The target is large ribosomal subunit protein bL25 from Pseudomonadota.

Target sequence: MLTINATVRKEQGKGASRRLRVANRFPAIVYGGNEEPIAIDLDHNEVINQEHKSEFYADFVNLVIDGKATKVKVKAVQRHEYKPKITHIDFLRA

Starting nanobody, numbered sequentially: QVQLQESGGGLVQPGGSLRLSCAASGFTVGDYTMNWVRQAPGEGREWVSSILGDDGATYYADSVKGRFTIARDNVKNTLYLLMDSLKSDDTAVYYCARRTYSDRSSGKITHSWGQGTQVTVSS

Here is the predicted structure of the unmutated complex.
Amino acid sequence: MLTINATVRKEQGKGASRRLRVANRFPAIVYGGNEEPIAIDLDHNEVINQEHKSEFYADFVNLVIDGKATKVKVKAVQRHEYKPKITHIDFLRA
Amino acid sequence: QVQLQESGGGLVQPGGSLRLSCAASGFTVGDYTMNWVRQAPGEGREWVSSILGDDGATYYADSVKGRFTIARDNVKNTLYLLMDSLKSDDTAVYYCARRTYSDRSSGKITHSWGQGTQVTVSS
Repeated sequence: MLTINATVRKEQGKGASRRLRVANRFPAIVYGGNEEPIAIDLDHNEVINQEHKSEFYADFVNLVIDGKATKVKVKAVQRHEYKPKITHIDFLRA
Repeated sequence: QVQLQESGGGLVQPGGSLRLSCAASGFTVGDYTMNWVRQAPGEGREWVSSILGDDGATYYADSVKGRFTIARDNVKNTLYLLMDSLKSDDTAVYYCARRTYSDRSSGKITHSWGQGTQVTVSS
């Protein structure tokens, strides 16, 4: 089971998204389990290094959100049309 | 300074409808994940619904799906919960909440809360 670190997003919107891109981070969402969804951001390099492993899509992921681990499944990945960049990920709680 | 003020609660018969409002100041509701959370007497807090700041995606607890609708008005800076087909199980204090901070050492998420508005569903 792969481990990926994440940070809870405080502010969301166009300015916040631009600041993430400058820091080479991208937004994601954790939802399901009959609990409040959590908007997060991820380090692009960390995720890209893990994404090419088959485990990333085929298995659960250990998502560490501000130091607290939760088990999730990758449900959707959005990508840039022209660049090899991920723009958003949907995570479903296990 | 972040402030949240709920209103619109009251006494309603089963099958009735209510619209809760949450007037926000000190921030723009469209920039944050906004939540409705309820607490029945003697119970813990129960998440009800959320609307995201990014794309405005909405999420609902299973107990309220199809009956409740979360919405926001960015011009009035107000969050809403439209409640239809109310049941006695919906009796609770309803809180508007904005997610603010996750404590890295504990992983605890913190919220800014309003004062709550009482909803009572009784014949």

All structures and binding effects here are computed predictions, not measurements.

The first step combines p.Tyr59Val in CDR2 with p.His111Lys in CDR3. In the starting design, our baseline, Tyr59 rests against target Tyr31 and Pro37, while His111 hydrogen-bonds to target Glu36. The variant is predicted to bind far more weakly and is dropped. It has no reliable modelled placement, and either mutation could be responsible.

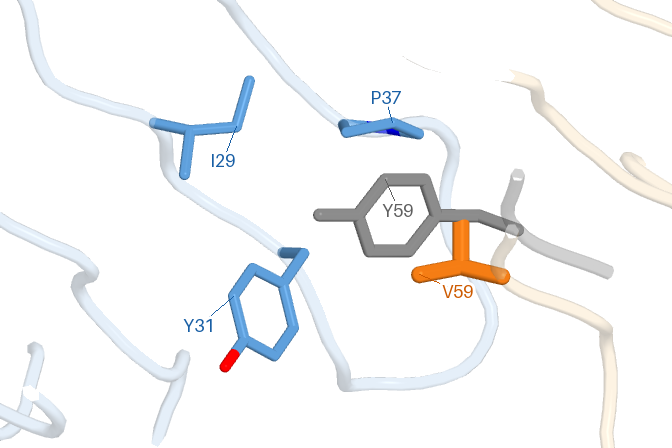
The p.Tyr59Val site, with the old side chain gray, the new one orange, and target Ile29, Tyr31 and Pro37 blue. These views use one predicted model apiece and draw its polar contacts as dashes; the discussion ignores those that don't recur across predictions.

Step two, p.Ser102Trp, replaces a CDR3 serine that touches target Val8 and hydrogen-bonds to target Asp66. Predicted binding is about the same, so the baseline stays. Tryptophan lies against target Val8 and Ile38, perhaps trading the hydrogen bond for nonpolar contact of similar worth.

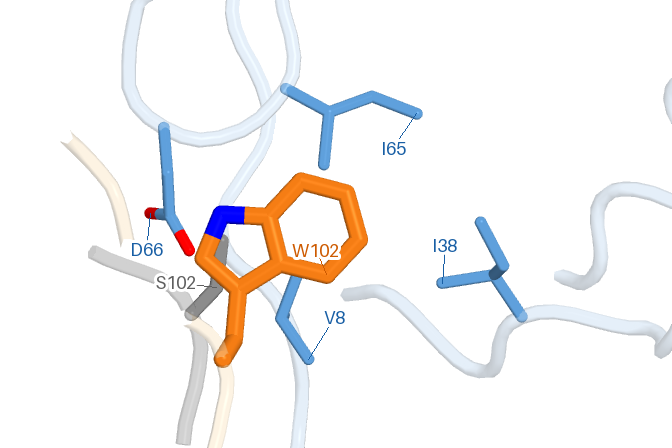
The p.Ser102Trp site with target Val8, Ile38, Ile65 and Asp66.

Next comes p.Arg99Val in CDR3. The arginine forms a salt bridge with target Glu36, hydrogen-bonds to the backbone of target Pro37 and touches target Ile38. The variant is predicted to bind about as tightly and is not kept. Valine only grazes Glu36, so the contacts do not explain this tolerance.

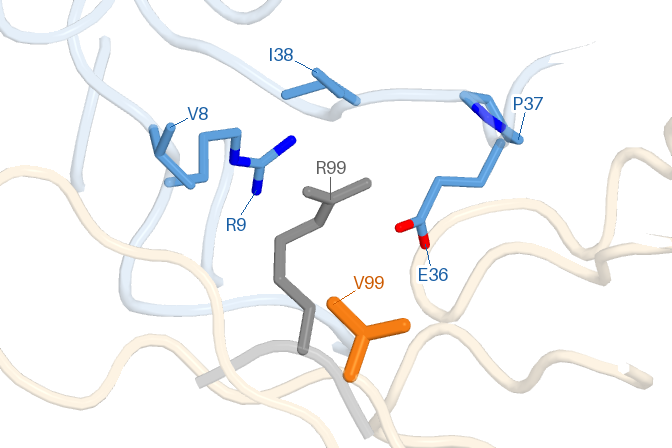
The p.Arg99Val site with target Val8, Arg9, Glu36, Pro37 and Ile38.

In CDR2, p.Leu52Phe enlarges a side chain that sits against target Ile29. Predicted binding hardly moves, and leucine stays. The ring also reaches target Pro37 and Ala39, but this extra nonpolar contact apparently adds little.

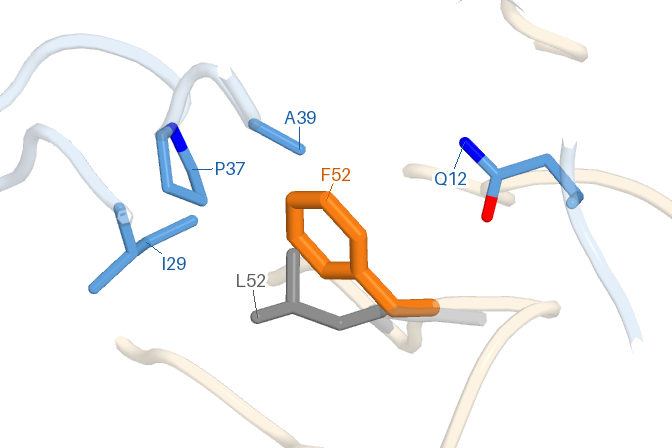
The p.Leu52Phe site with target Gln12, Ile29, Pro37 and Ala39.

Step five pairs p.Asp54Gly with p.Arg99Ser. Asp54, in CDR2, forms a salt bridge with target Arg9 and a backbone hydrogen bond to target Gln12, while Arg99 engages target Glu36 through Ile38. The pair is predicted to bind much more weakly and is discarded. No dependable pose emerges. Removing both salt bridges may be too costly, though neither mutation is isolated.

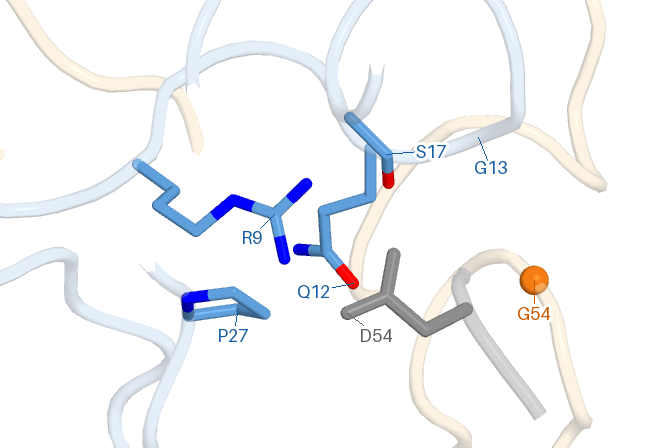
The p.Asp54Gly site, overlaid on the baseline pose, with target Arg9, Gln12 and Gly13.

Now consider p.Thr33Gly in CDR1 with p.Thr100Tyr in CDR3. Thr33 hydrogen-bonds to target Gln12, and Thr100 just brushes target Lys10. This variant is predicted to bind more weakly, so both threonines remain. Neither replacement holds a steady contact, suggesting that a hydrogen bond is given up for nothing in return.

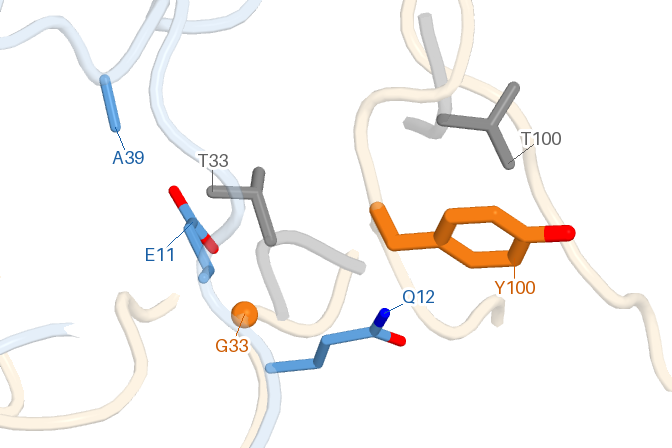
The p.Thr33Gly and p.Thr100Tyr sites with target Glu11, Gln12 and Ala39.

The mutation p.Gly53Ala adds a methyl group where the CDR2 backbone hydrogen-bonds to target Gln12. Predicted binding is essentially unchanged, and the baseline stands. Alanine makes no lasting contact, binder Thr33 loses its bond to Gln12, and binder Leu52 leaves target Ile29. These interactions seem dispensable here.

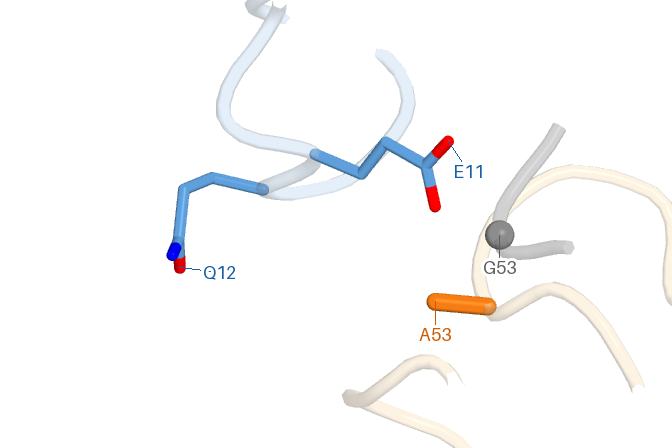
The p.Gly53Ala site with target Glu11 and Gln12.

Step eight applies p.Gly53Pro and p.Asp54Ala, at residues whose backbones bond to target Gln12; Asp54 also pairs with target Arg9. The variant is predicted to bind about equally well and is set aside. Proline leans on Gln12, and alanine skims target Gly13. Binder Leu52 shifts from target Ile29 to Pro37, binder Arg104 gains a backbone hydrogen bond to target Lys10, and binder Thr33 loses its bond to Gln12. Gains and losses may cancel.

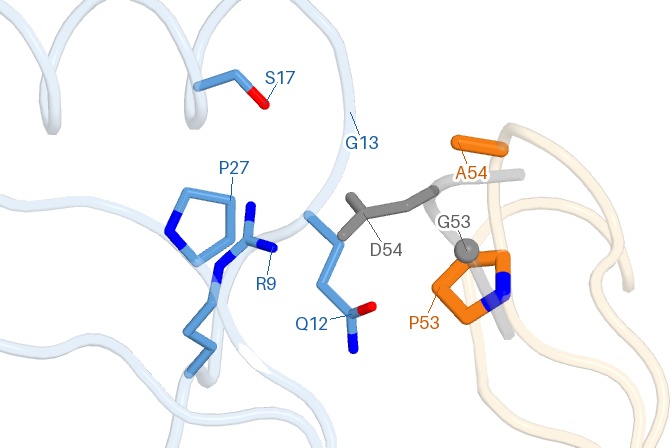
The p.Gly53Pro and p.Asp54Ala sites with target Arg9, Gln12 and Gly13.

With p.Gly53Asn and p.Tyr59Asp, we change the glycine bonded to target Gln12 and the ring lying on target Tyr31 and Pro37. The result is predicted to bind far more weakly and is rejected. Its placement is uncertain. Both pairs that remove Tyr59 fare badly, which suggests, without proving, that this patch needs a large aromatic partner.

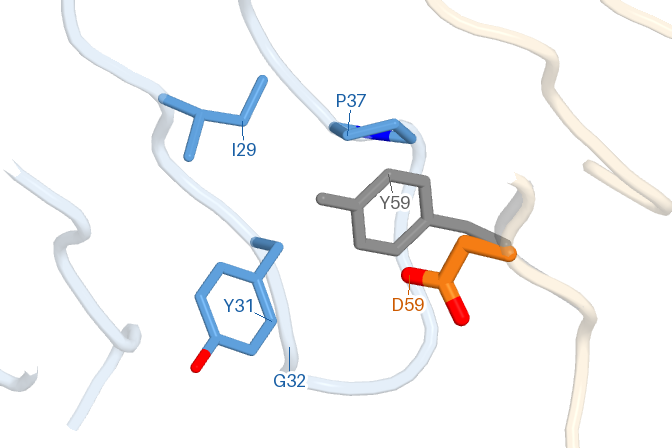
The p.Tyr59Asp site, overlaid on the baseline pose, with target Ile29, Tyr31 and Pro37.

Step ten, p.Gly53Thr, puts a branched side chain at that same backbone contact with target Gln12. Binding is predicted to be similar, and glycine stays. Threonine finds no stable partner, and binder Thr33 again loses its bond to Gln12, supporting the idea that these bonds contribute little.

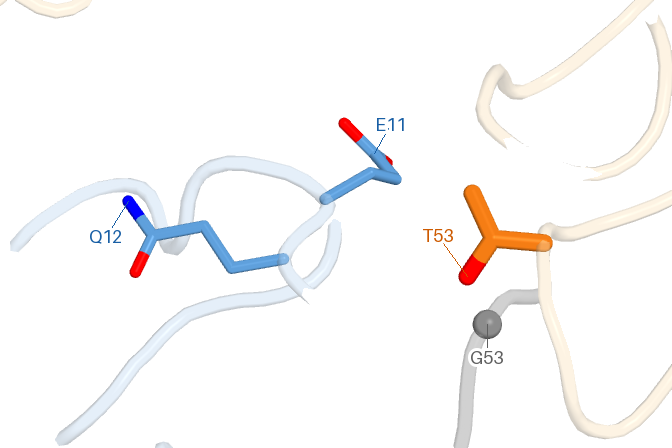
The p.Gly53Thr site with target Glu11 and Gln12.

Next, p.Asp31Glu in CDR1 accompanies p.Gly53Ala. Both original residues hydrogen-bond through their backbones to target Gln12. Predicted binding stays level, and neither mutation is kept. Glutamate only grazes target Glu11, and alanine likewise Gln12. Binder Thr33 loses its Gln12 bond, while binder Arg104 gains a backbone bond to target Lys10, possibly compensating.

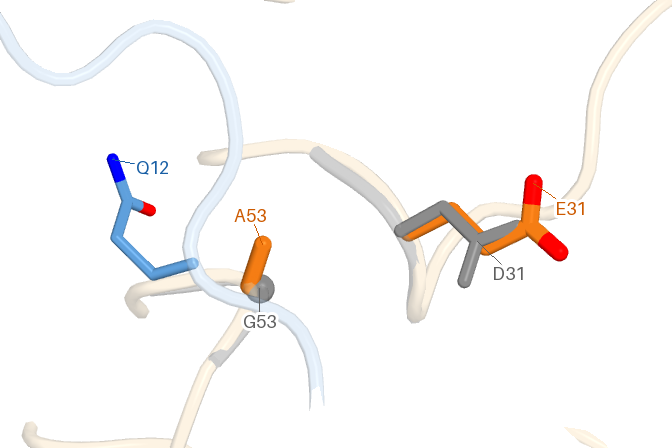
The p.Asp31Glu and p.Gly53Ala sites with target Gln12, the old binder overlaid on the new pose.

Step twelve, p.Ile109Tyr, changes a CDR3 residue that scarcely reaches target Ile38. The variant is predicted to bind more tightly and becomes the baseline. Tyrosine settles against target Val8 and Ile38 and hydrogen-bonds to the backbone of target Ala39. A long ring with a polar tip plausibly suits these strands, which offer nonpolar side chains beside an available backbone group.

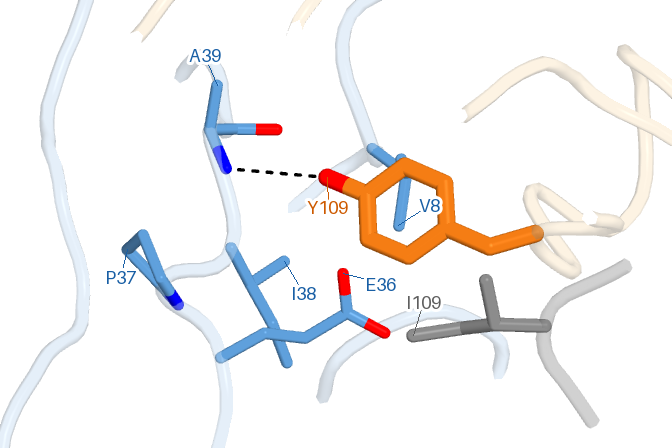
The p.Ile109Tyr site with target Val8, Ile38 and Ala39.

On this baseline, p.Asn35Arg replaces a CDR1 residue that hydrogen-bonds to target Glu36. The variant is predicted to bind far more weakly, so asparagine stays. Arginine does form a salt bridge with Glu36, but binder His111 loses its bond to that glutamate. Binder Trp47 also parts from target Asn34, and binder Tyr109 from target Ile38. The longer side chain probably crowds the site despite its complementary charge.

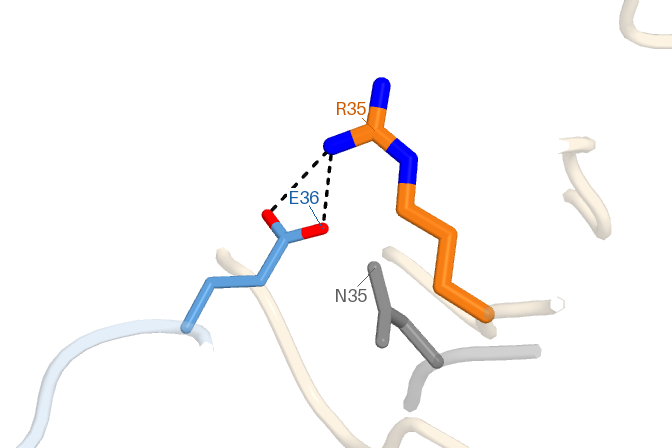
The p.Asn35Arg site with target Glu36.

Step fourteen joins p.Thr33Tyr and p.Tyr101Ser. Thr33 now hydrogen-bonds to target Glu11, while Tyr101 in CDR3 lies along target Val8, Arg9 and Lys10, bonding to the Lys10 backbone. The pair is predicted to bind more weakly and is dropped. Tyr33 touches target Gln12 and Ala39 and makes a backbone bond to Gln12, but Ser101 has no steady partner, and binder Asn35 loses its bond to target Glu36. Losing the Tyr101 ring is a plausible cause, though it is not tested alone.

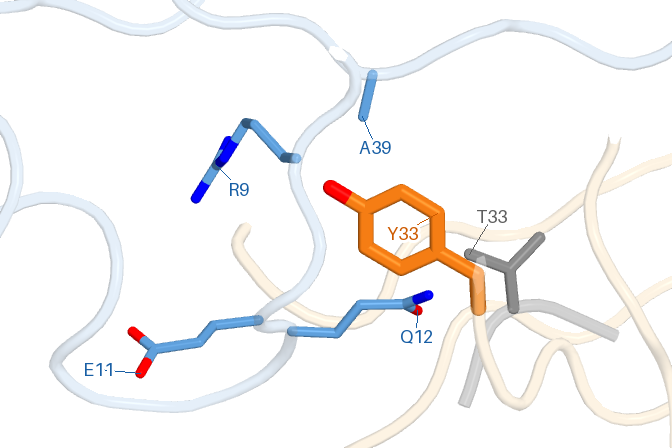
The p.Thr33Tyr site with target Arg9, Glu11, Gln12 and Ala39.

The mutation p.Arg99Lys alters a residue that now forms salt bridges with target Glu11 and Glu36 and bonds to the backbone of target Pro37. The lysine variant is predicted to bind more weakly and is not retained. Of those partners it keeps only Glu36, and binder Tyr109 loses its packing against target Val8 and Ile38. Since valine was tolerated earlier, arginine may matter mainly once Tyr109 is present, helping to hold that ring against the target.

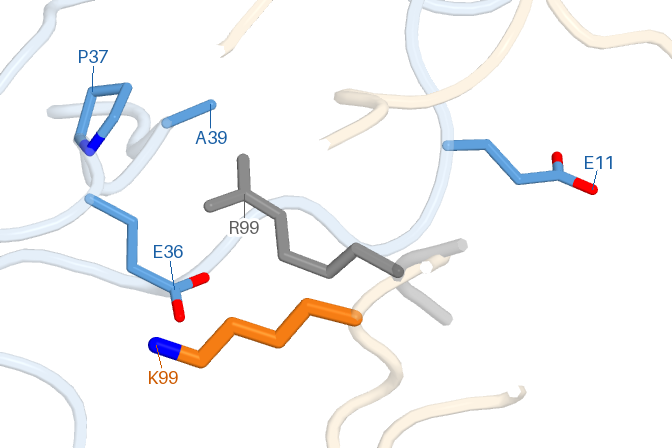
The p.Arg99Lys site with target Glu11, Glu36, Pro37 and Ala39.

Step sixteen makes p.Arg104Lys and p.Ser105Glu, at CDR3 positions with no persistent target contact in this baseline. The variant is predicted to bind more tightly, and both mutations are carried forward. Neither new residue steadily touches the target, so contacts do not explain the gain. An effect on loop shape or charge is possible.

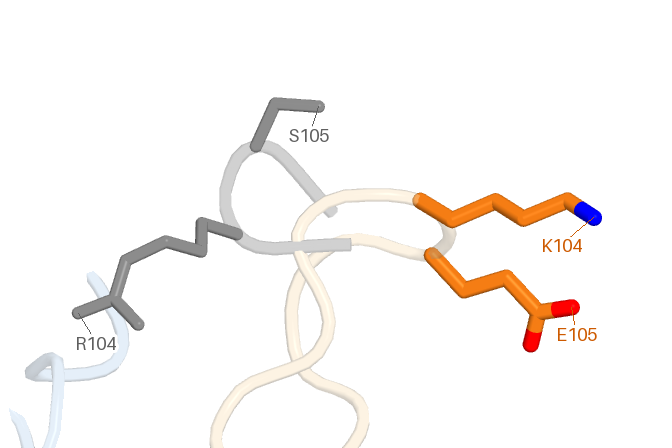
The p.Arg104Lys and p.Ser105Glu sites, the old binder overlaid on the new pose, with no target residue close enough to draw.

Next, p.Tyr109Val replaces the ring that covers target Val8 and Ile38 and bonds to target Ala39. This design is predicted to bind much more weakly, so tyrosine remains. Valine holds no steady contact. Binder Asp31 and Gly53 regain backbone bonds to target Gln12, and binder Asn35 rests against target Glu36, yet these do not compensate. Like isoleucine, valine seems to lack the reach and hydroxyl this site favors.

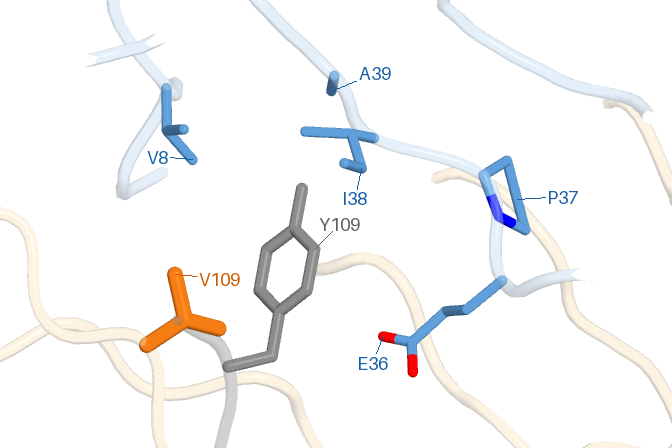
The p.Tyr109Val site with target Val8, Ile38 and Ala39.

Step eighteen combines p.Leu52Met with p.Gly107Tyr. Leu52 now only skims target Ile29 and Pro37, and the backbone of Gly107 in CDR3 bonds to target Asp66. Predicted binding is about the same, and the baseline holds. Methionine sits more fully against Ile29 and Pro37, while tyrosine touches and hydrogen-bonds to target Lys68. These contacts may merely offset the lost bond.

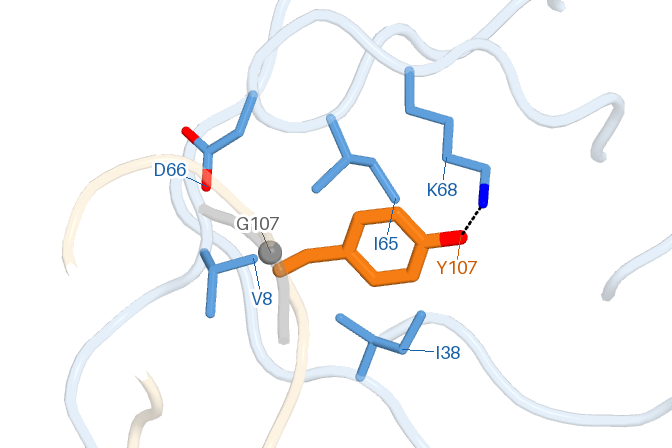
The p.Gly107Tyr site with target Asp66 and Lys68.

Now take p.Gly53Pro in CDR2 with p.Lys108Gly in CDR3, where neither baseline residue steadily contacts the target. The pair is predicted to bind more tightly and is adopted. Proline rests on target Gln12, binder Asp54 gains a hydrogen bond to the backbone of target Gly13, and Gly108 has no stable partner. Proline may help position Asp54, which would fit its neutral result alongside p.Asp54Ala, but the credit cannot be separated from p.Lys108Gly.

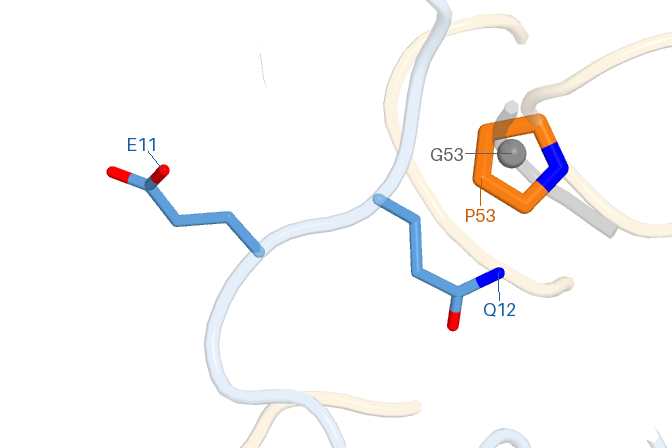
The p.Gly53Pro site with target Glu11 and Gln12.

This variant ranks highest in the series. It carries p.Gly53Pro, p.Arg104Lys, p.Ser105Glu, p.Lys108Gly and p.Ile109Tyr, has a confidently modelled interface, and is predicted to bind far more tightly than the start.

Final sequence: QVQLQESGGGLVQPGGSLRLSCAASGFTVGDYTMNWVRQAPGEGREWVSSILPDDGATYYADSVKGRFTIARDNVKNTLYLLMDSLKSDDTAVYYCARRTYSDKESGGYTHSWGQGTQVTVSS

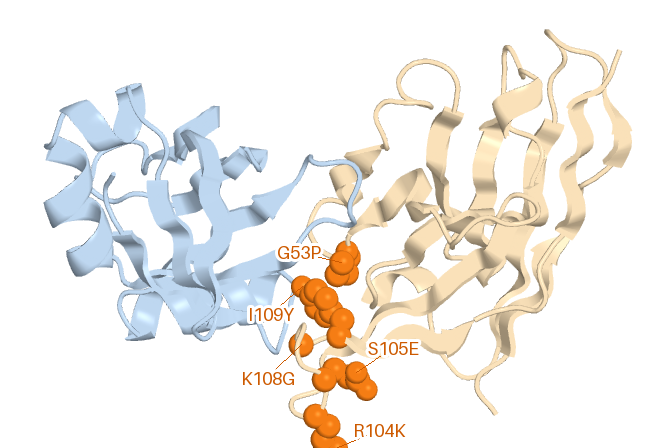
The whole final complex, with the target pale blue, the binder pale orange and side chains that differ from the start as orange spheres.

For this target, the predictions favor aromatic side chains over its nonpolar patches. The clearest case is binder Tyr109, which covers target Val8 and Ile38 and bonds to the Ala39 backbone. Paired mutations suggest also keeping binder Tyr59 on target Ile29, Tyr31 and Pro37, and binder Tyr101 on target Val8 and Lys10. Framework Trp47 and Asp62 meet the target loop around Asn34, although neither is varied.

Around target Glu36, the favored binder arrangement is a compact Asn35 with His111 and Arg99. In CDR2, it is Pro53 against target Gln12 and an acidic Asp54 facing target Arg9, though position 53 tolerates several residues. Extra bulk at binder positions 52, 102 and 107 brings no evident gain. The predictions argue against arginine at binder position 35, valine at 109, and lysine at 99 when Tyr109 is present: a matching charge or a new contact can fail to help if neighboring interactions are lost.